Student: The target is human H/ACA ribonucleoprotein complex subunit 2: MTKIKADPDGPEAQAEACSGERTYQELLVNQNPIAQPLASRRLTRKLYKCIKKAVKQKQIRRGVKEVQKFVNKGEKGIMVLAGDTLPIEVYCHLPVMCEDRNLPYVYIPSKTDLGAAAGSKRPTCVIMVKPHEEYQEAYDECLEEVQSLPLPL

The starting binder is this nanobody: QLQLVESGGGLVQAGGSMRLSCAASGTIDYNFVGWHRQAPGKQRELVAKILLEYPTYDDSVKGRFTISRDNTKNTVYLQMNSLKVEDTAVYYCAARQGGYREWSYWGQGTQVTVSS

Predicted starting complex, target first:
Amino acid sequence: MTKIKADPDGPEAQAEACSGERTYQELLVNQNPIAQPLASRRLTRKLYKCIKKAVKQKQIRRGVKEVQKFVNKGEKGIMVLAGDTLPIEVYCHLPVMCEDRNLPYVYIPSKTDLGAAAGSKRPTCVIMVKPHEEYQEAYDECLEEVQSLPLPL
Amino acid sequence: QLQLVESGGGLVQAGGSMRLSCAASGTIDYNFVGWHRQAPGKQRELVAKILLEYPTYDDSVKGRFTISRDNTKNTVYLQMNSLKVEDTAVYYCAARQGGYREWSYWGQGTQVTVSS
Repeated sequence: MTKIKADPDGPEAQAEACSGERTYQELLVNQNPIAQPLASRRLTRKLYKCIKKAVKQKQIRRGVKEVQKFVNKGEKGIMVLAGDTLPIEVYCHLPVMCEDRNLPYVYIPSKTDLGAAAGSKRPTCVIMVKPHEEYQEAYDECLEEVQSLPLPL
Repeated sequence: QLQLVESGGGLVQAGGSMRLSCAASGTIDYNFVGWHRQAPGKQRELVAKILLEYPTYDDSVKGRFTISRDNTKNTVYLQMNSLKVEDTAVYYCAARQGGYREWSYWGQGTQVTVSS
């Protein structure tokens, strides 16, 4: 195993990119059968960054119960679900609620990473991210990419 | 390619009942499956859809129509009760994976005619 070097274009930078992609690829094996659309590695990172900003502005809803409450109130946002959540019965009604309300939703591959993005030490199976002026550009970019998913079968 | 075949349509008197079936050529256990209808001169509209055990209905059919599934037969049903003349249409079964994309697979349709 090659140790870290300072050259951004060297083997270590390429190895880190490959290792990050392998980590993402390893997470894919744990996805439940309804975890579609699944965000790409790139979109997943964008979503986590947006969530972190939204947490600072207190503009997230987390957990099935709270998310349901705010969806029923008609709030706008992006619903982000963790695709490695089992059993699927804990949240499988949420995609249906989103589609009934025309709310965008997307899966990311790790409930542990989703929880971490929201500032939690515990795994989190679902978060709703609300739009807000402080991160509107990041939110809009995520929204556009989510609305272009999933790809054709 | 997943293939969908509707059956069960026909002529029925207003107030009557009818059950439509949608048989799939492969597993649809984790797909959205929906029933759409198209009345003469109108656009096709979603009537009901189901993911796992979670149905959703158009307001015009709530309380009268029930969508259900039999995973052992790869079949989805639409039970239509208290039928009205306004329910007259060609009914289509469709399936898709989750997301915001259009329905990926369609049946050929079955005619339902409700007479007064």

Where do they meet?

Tutor: Numbering each chain sequentially, with no antibody scheme, the site centres on the target's helical stretch from Ile88 to Asp100. Binder Tyr30 lies against target Pro33, Ile34 and Ile88, while binder Phe32, Leu51, Leu52, Tyr54 and Thr56 line the helical stretch. Binder Lys49 and Arg96 form salt bridges with target Glu99, and the CDR3 loop reaches target Gln36, Tyr105 and Pro150. All structures and outcomes here are computed predictions, with no binding measurements behind them.

Student: Binder Gly99, in CDR3, makes a backbone hydrogen bond to target Tyr105. Does the Gly99Phe variant show enhanced predicted affinity over the starting design?

Tutor: No, diminished. The pose shifts, the bond disappears, and Phe99 rests against target Gln31 and Leu38. The loop probably cannot accommodate a ring in its original position, so glycine stays.

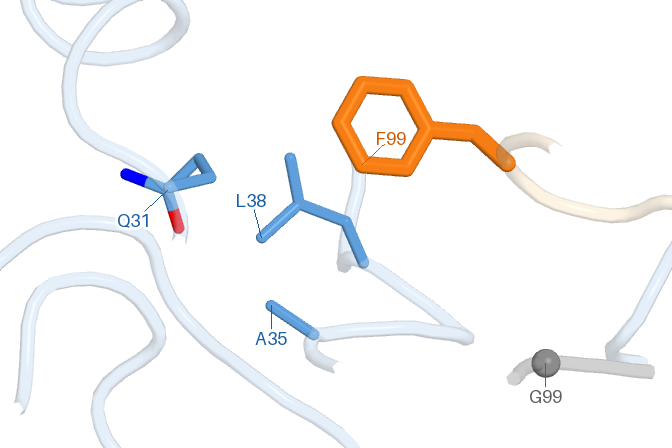
Gly99Phe near target Gln31, Ala35 and Leu38, with the old binder laid onto the new pose, the old side chain gray, the new one orange and target residues blue. These views use one predicted model apiece and draw its polar contacts as dashes; the text goes by what most predictions agree on, which may be fewer bonds.

Student: Binder Leu52, in CDR2, contacts target Ile88 and Cys92. If the design acquires Leu52Met, which direction would predicted binding move?

Tutor: Upward, most likely, making this the best design so far. Met52 keeps both contacts and also reaches target Glu89. Its flexible, unbranched chain may follow the helix surface better than leucine does.

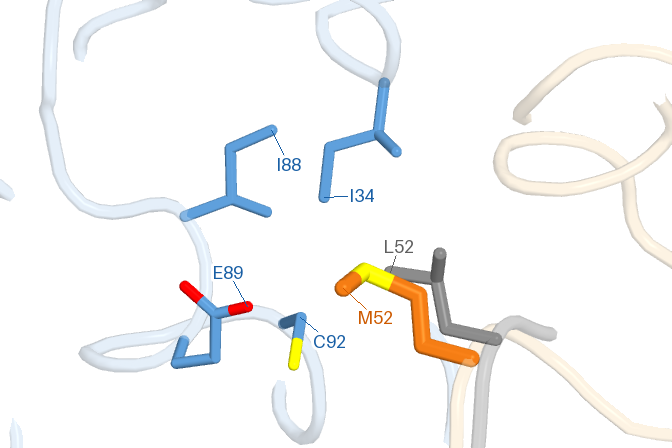
Leu52Met beside target Ile34, Ile88, Glu89 and Cys92.

Student: Binder Tyr100, in CDR3, only grazes target Gln36. Does Tyr100Arg leave predicted affinity intact?

Tutor: No, it drops, and tyrosine stays. Arg100 merely brushes target Gln36 and Pro150 through Pro152, although binder Arg96 gains a hydrogen bond to the target's Pro152 backbone. The new charge finds no acidic partner, which may make it costly.

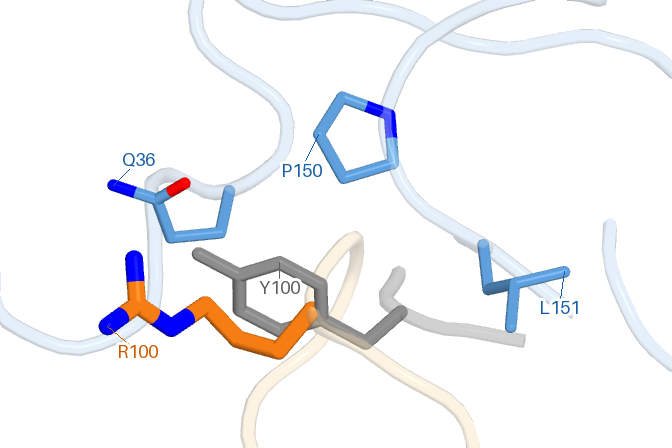
Tyr100Arg near target Gln36, Pro150 and Leu151.

Student: Binder Thr56 rests on target Asp100, and binder Gln97 now just skims target Pro33. Does Thr56Ser/Gln97Arg show enhanced predicted affinity over the best design so far?

Tutor: Yes, enhanced, and both replacements carry forward. Ser56 hydrogen bonds to target Asp100, a natural pairing of hydroxyl and carboxylate, and Arg97 lies against target Gln36. Binder Phe32 and Leu51 gain target Pro95, and binder Gly99 shows its Tyr105 bond again, while Met52 loses target Glu89. Neither replacement can be credited separately.

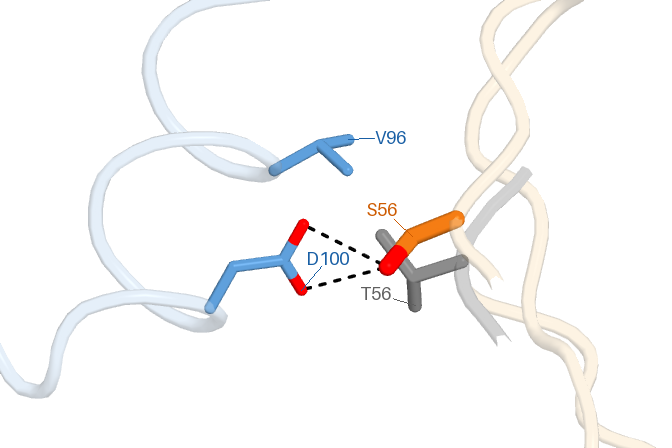
Thr56Ser beside target Val96 and Asp100.

Student: Binder Gly98 lightly touches target Gln36, Pro37 and Tyr105, and binder Tyr100 now rests on target Pro150 and Leu153. With Gly98Tyr/Tyr100Lys, which way would predicted binding move?

Tutor: Steeply downward, so neither is kept. No reliable pose emerges from which to read contacts. A ring at position 98 may crowd the loop, but losing the ring at 100 could also matter.

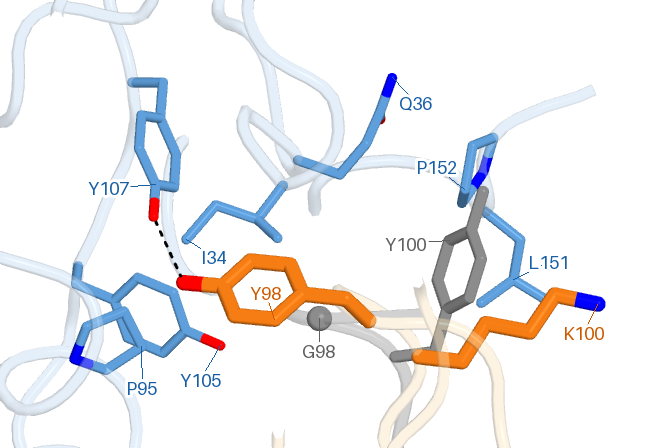
Gly98Tyr/Tyr100Lys with target residues including Gln36, Pro95, Tyr105 and Leu151.

Student: Binder Tyr30, in CDR1, covers target Pro33, Ile34 and Ile88, while binder Ser104, in CDR3, grazes target Leu153. Does Tyr30Val/Ser104Tyr leave predicted affinity intact?

Tutor: No, it drops sharply, and the pair is discarded. Tyr104 reaches target Pro152, but Val30 has no lasting contact, and binder Met52 loses target Cys92. Valine is plausibly too short to span that hydrophobic patch, though its effect is not isolated.

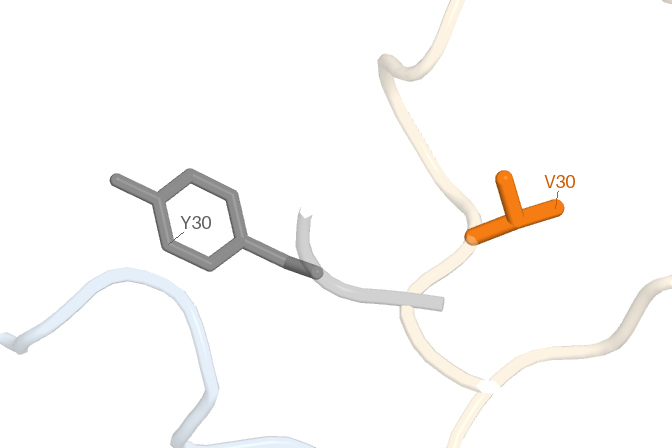
Tyr30Val, with the old binder laid onto the new pose and no target residue close enough to draw.

Student: Binder Met52 sits against target Ile88 and Cys92. Does the Met52Gly variant show enhanced predicted affinity?

Tutor: No, diminished, so methionine stays. Gly52 retains only a faint contact with target Cys92. Removing the side chain probably leaves a hydrophobic surface uncovered, and new hydrogen bonds from CDR3 to target Gln36 and Glu99 apparently fail to compensate.

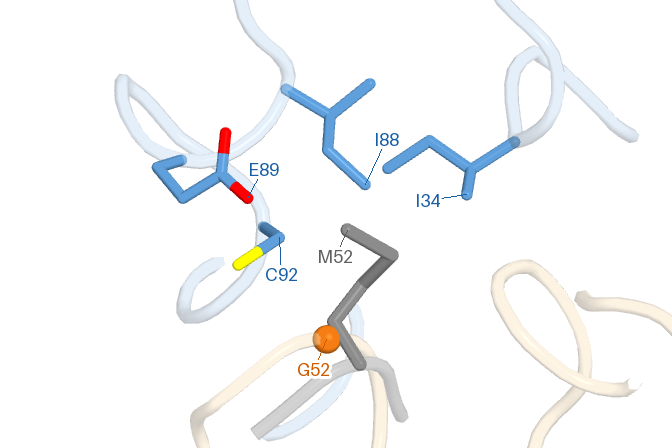
Met52Gly beside target Ile34, Ile88, Glu89 and Cys92.

Student: Unlike Met52 on target Ile88 and Cys92, binder Arg101 has no stable partner. If the design acquires Met52Leu/Arg101Gly, where would predicted binding go?

Tutor: Probably nowhere; it stays flat, and the pair is not adopted. Leu52 touches the same two residues, and Gly101 brushes target Leu151. Since methionine outperformed leucine earlier, Arg101Gly may be offsetting a loss at position 52.

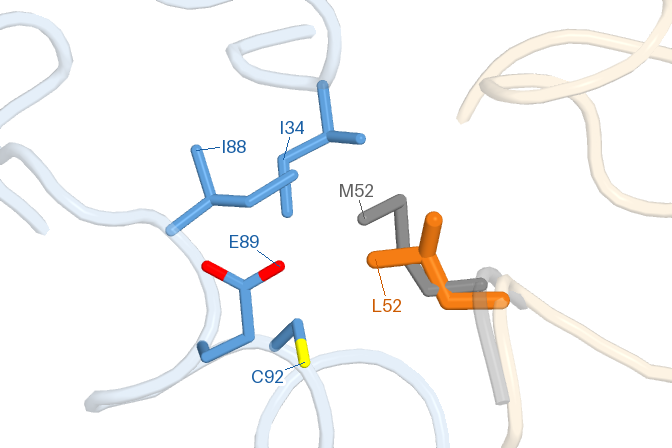
Met52Leu beside target Ile34, Ile88, Glu89 and Cys92.

Student: Binder Ser104 hardly reaches target Leu153. Does Ser104Phe leave predicted affinity intact?

Tutor: Yes, it is essentially unchanged, and serine stays. Phe104 settles against target Pro152 and Leu153, but binder Phe32 loses target Pro95 and binder Tyr100 loses target Pro150. The gains and losses may simply cancel.

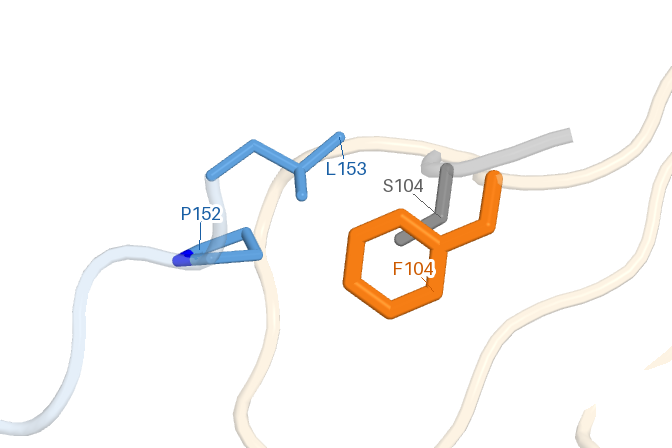
Ser104Phe beside target Pro152 and Leu153.

Student: Binder Met52 covers target Ile88 and Cys92, and binder Gly99 bonds to target Tyr105. Does Met52Leu/Gly99Tyr show enhanced predicted affinity over the best design so far?

Tutor: No, greatly diminished, and neither is kept. Tyr99 trades the backbone bond for contact with target Gln36 and Pro150. Leu52 touches target Ile34 and Cys92, and both it and binder Tyr30 lose target Ile88. As with phenylalanine, bulk at 99 may displace the loop, with leucine possibly adding to the cost.

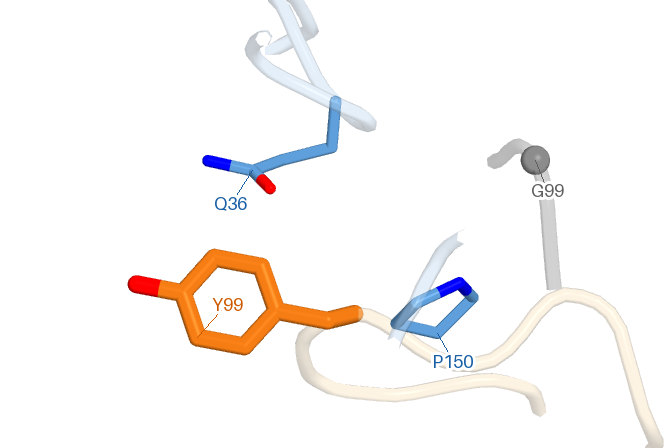
Gly99Tyr near target Gln36 and Pro150, with the old binder laid onto the new pose.

Student: Binder Arg97 lies along target Gln36, with Met52 still on target Ile88 and Cys92. Under Met52Leu/Arg97Leu, which direction would predicted binding move?

Tutor: Downward, most likely, so both are set aside. Leu97 makes no consistent contact. Leu52 adds target Ile34, but binder Leu51 loses it, and binder Phe32 and Leu51 both lose target Pro95. A long polar chain may suit target Gln36 better, although Met52Leu alone could explain the decline.

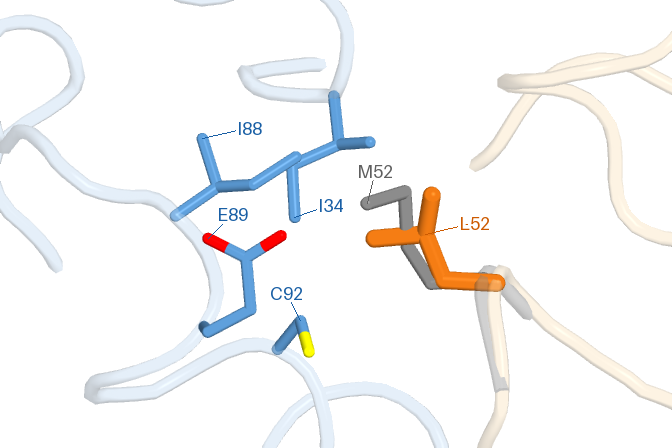
Met52Leu near target Ile34, Ile88, Glu89 and Cys92.

Student: Neither binder Asn31, in CDR1, nor binder Arg101 holds a regular contact with the target. Does Asn31Leu/Arg101Gly leave predicted affinity intact?

Tutor: It actually increases, and this becomes the best design so far. Leu31 still has no regular partner, Gly101 only skims target Leu151, and binder Tyr100 loses target Pro150. These contacts do not explain the gain, and either replacement could contribute.

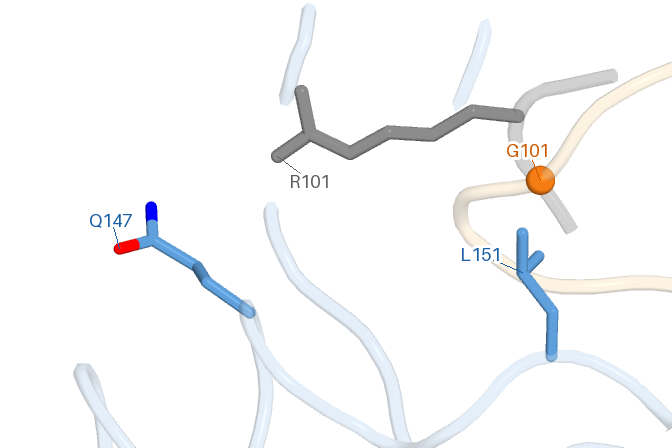
Arg101Gly near target Gln147 and Leu151.

Student: Binder Ser56 hydrogen bonds to target Asp100, and Met52 contacts target Ile88 and Cys92. Does Met52Ile/Ser56Trp show enhanced predicted affinity?

Tutor: No, diminished, so methionine and serine remain. Trp56 both bonds to and lies against target Asp100, but Ile52 keeps only target Cys92, and binder Phe32 loses target Pro95. The shorter, branched isoleucine may fit poorly, or tryptophan's bulk may disturb the seating on the helix.

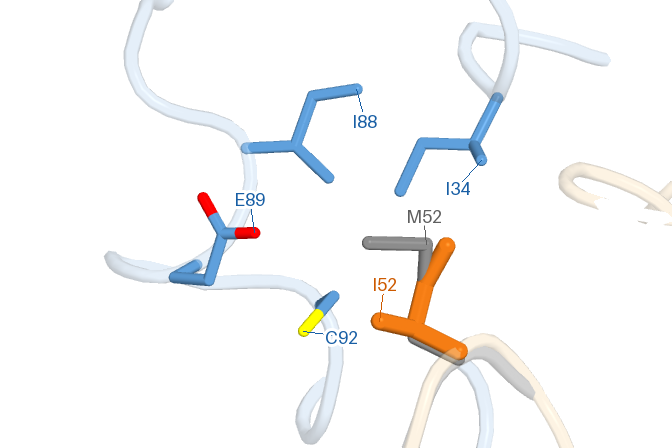
Met52Ile beside target Ile34, Ile88, Glu89 and Cys92.

Student: Suppose the best design so far acquires only Met52Leu, at that same contact with target Ile88 and Cys92. Which way would predicted binding move?

Tutor: Downward, most likely, and Met52 stays. Leucine touches both residues, but neighbouring binder Leu51 loses target Ile34. This agrees with the earlier comparison and suggests that methionine's advantage lies in shape, since the direct partners are the same.

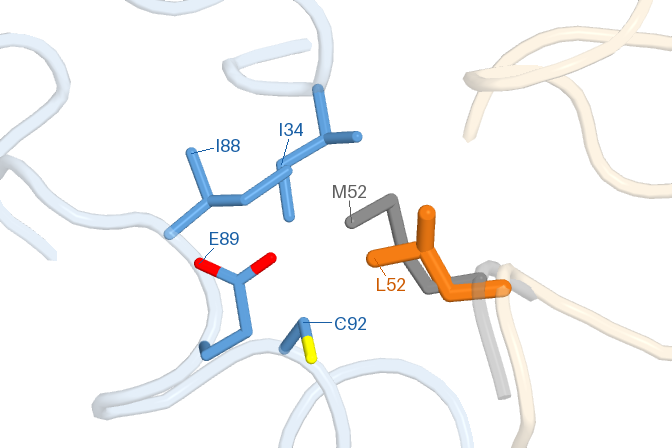
Met52Leu with target Ile34, Ile88, Glu89 and Cys92.

Student: Binder Gly98 brushes target Gln36, Pro37, Glu99 and Tyr105, and binder Gly99 bonds to that tyrosine. Does Gly98Trp/Gly99Tyr leave predicted affinity intact?

Tutor: No, it falls heavily, and both glycines stay. The binder can no longer be placed with confidence. Two large rings probably cannot fit where the loop's backbone runs so close to the target.

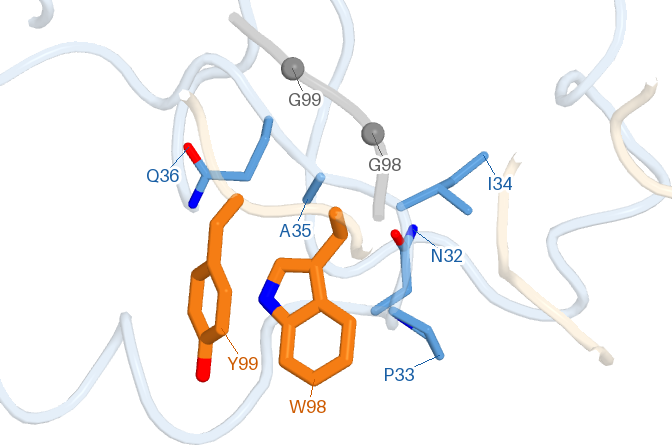
Gly98Trp/Gly99Tyr near target Asn32 through Gln36, with the old binder laid onto the new pose.

Student: Take binder Gly99 alone, with its backbone bond to target Tyr105. Does the Gly99His variant show enhanced predicted affinity?

Tutor: No, greatly diminished, so it is dropped. His99 meets target Pro37 and hydrogen bonds to the target's Val146 backbone, but the Tyr105 bond is gone. Phenylalanine loses that bond too, suggesting that it depends on glycine's small size or backbone freedom.

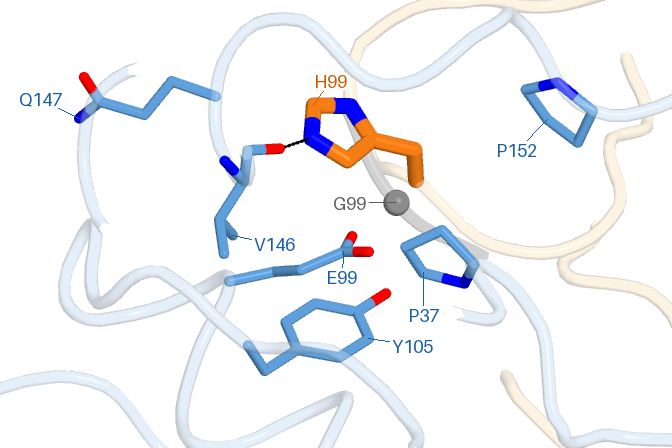
Gly99His with target residues including Pro37, Glu99, Tyr105 and Val146.

Student: Binder Tyr30 rests on target Pro33, Ile34 and Ile88, and binder Gly101 grazes target Leu151. With Tyr30Phe/Gly101Leu, where would predicted binding move?

Tutor: Downward, most likely, and neither carries forward. Phe30 keeps the same partners, while Leu101 contacts target Pro150 and Leu151 and forms backbone hydrogen bonds with target Leu151 and Leu153. However, binder Phe32 loses target Pro95 and Val96, and binder Arg97 loses target Gln36. Gripping the target's tail may pull the binder off the helix, though the missing hydroxyl could also count.

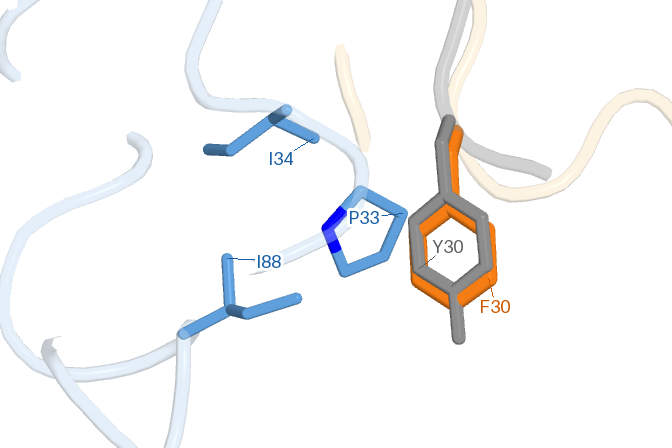
Tyr30Phe beside target Pro33, Ile34 and Ile88.

Student: Binder Gly98 lightly meets target Gln36, Pro37, Glu99 and Tyr105, as binder Gly101 does target Leu151. Does Gly98Phe/Gly101Phe leave predicted affinity intact?

Tutor: No, it drops steeply, and the glycines remain. There is no trustworthy pose, as with the other variants carrying a ring at 98. Crowding there is a reasonable inference, but each of those variants includes a second replacement.

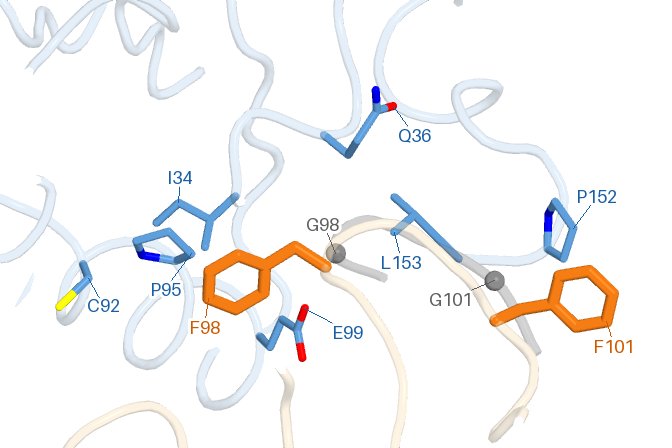
Gly98Phe/Gly101Phe with target residues including Gln36, Pro95, Glu99 and Pro152.

Student: Binder Ser56 hydrogen bonds to target Asp100, and the backbone of binder Gly99 to target Tyr105. Does Ser56Thr/Gly99Tyr show enhanced predicted affinity over the best design so far?

Tutor: No, greatly diminished, and the pair is rejected. No dependable pose is found. Tyr99 is the likelier cause, given the other results at that position, although threonine's share cannot be separated.

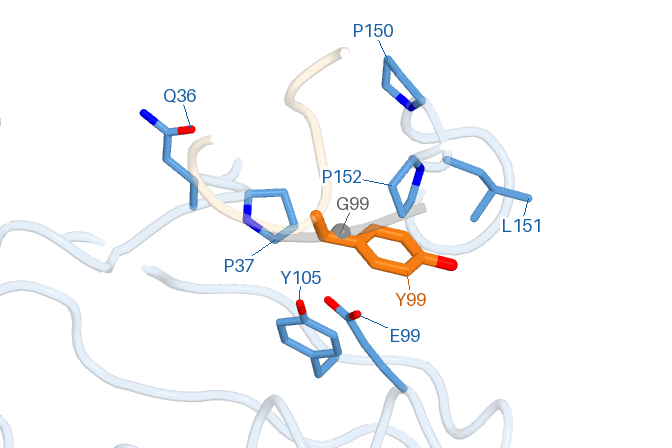
Gly99Tyr with target residues including Gln36, Pro37, Tyr105 and Pro150.

Student: Which design is best overall?

Tutor: The one carrying Asn31Leu/Leu52Met/Thr56Ser/Gln97Arg/Arg101Gly, predicted to bind far better than the start, with a confidently modelled interface: QLQLVESGGGLVQAGGSMRLSCAASGTIDYLFVGWHRQAPGKQRELVAKILMEYPSYDDSVKGRFTISRDNTKNTVYLQMNSLKVEDTAVYYCAARRGGYGEWSYWGQGTQVTVSS

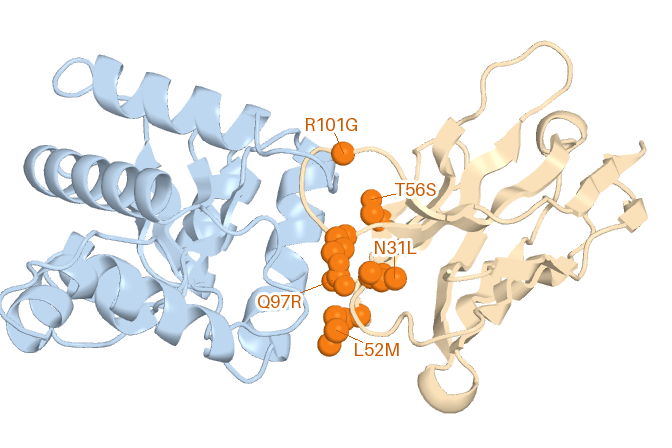
The whole final complex, with the target pale blue, the binder pale orange and side chains that differ from the start as orange spheres.

Student: What does this target want from a binder?

Tutor: The predictions favor hydrophobic cover over its helix and the adjoining loop. That means an aromatic binder residue at 30, with tyrosine retained, against target Pro33, Ile34 and Ile88, along with binder Phe32 and Leu51 over target Pro95 and Val96 and binder Tyr54 on target Cys92 and His93. At binder position 52, they prefer flexible methionine to leucine or glycine.

Around that core, the favored design pairs binder Lys49 and Arg96 with target Glu99, binder Ser56 with target Asp100, and binder Arg97 with target Gln36. Binder positions 32, 49, 51, 54 and 96 are never varied, so their roles rest on modelled contacts alone. Ser56 with Arg97, and Leu31 with Gly101, are supported as pairs.

Most clearly, the predictions favor glycine at binder 99, with its backbone bonded to target Tyr105, and probably glycine at 98 as well. They argue against rings at either position, against arginine at binder 100, and against gaining contacts on the target's tail at the expense of those on its helix.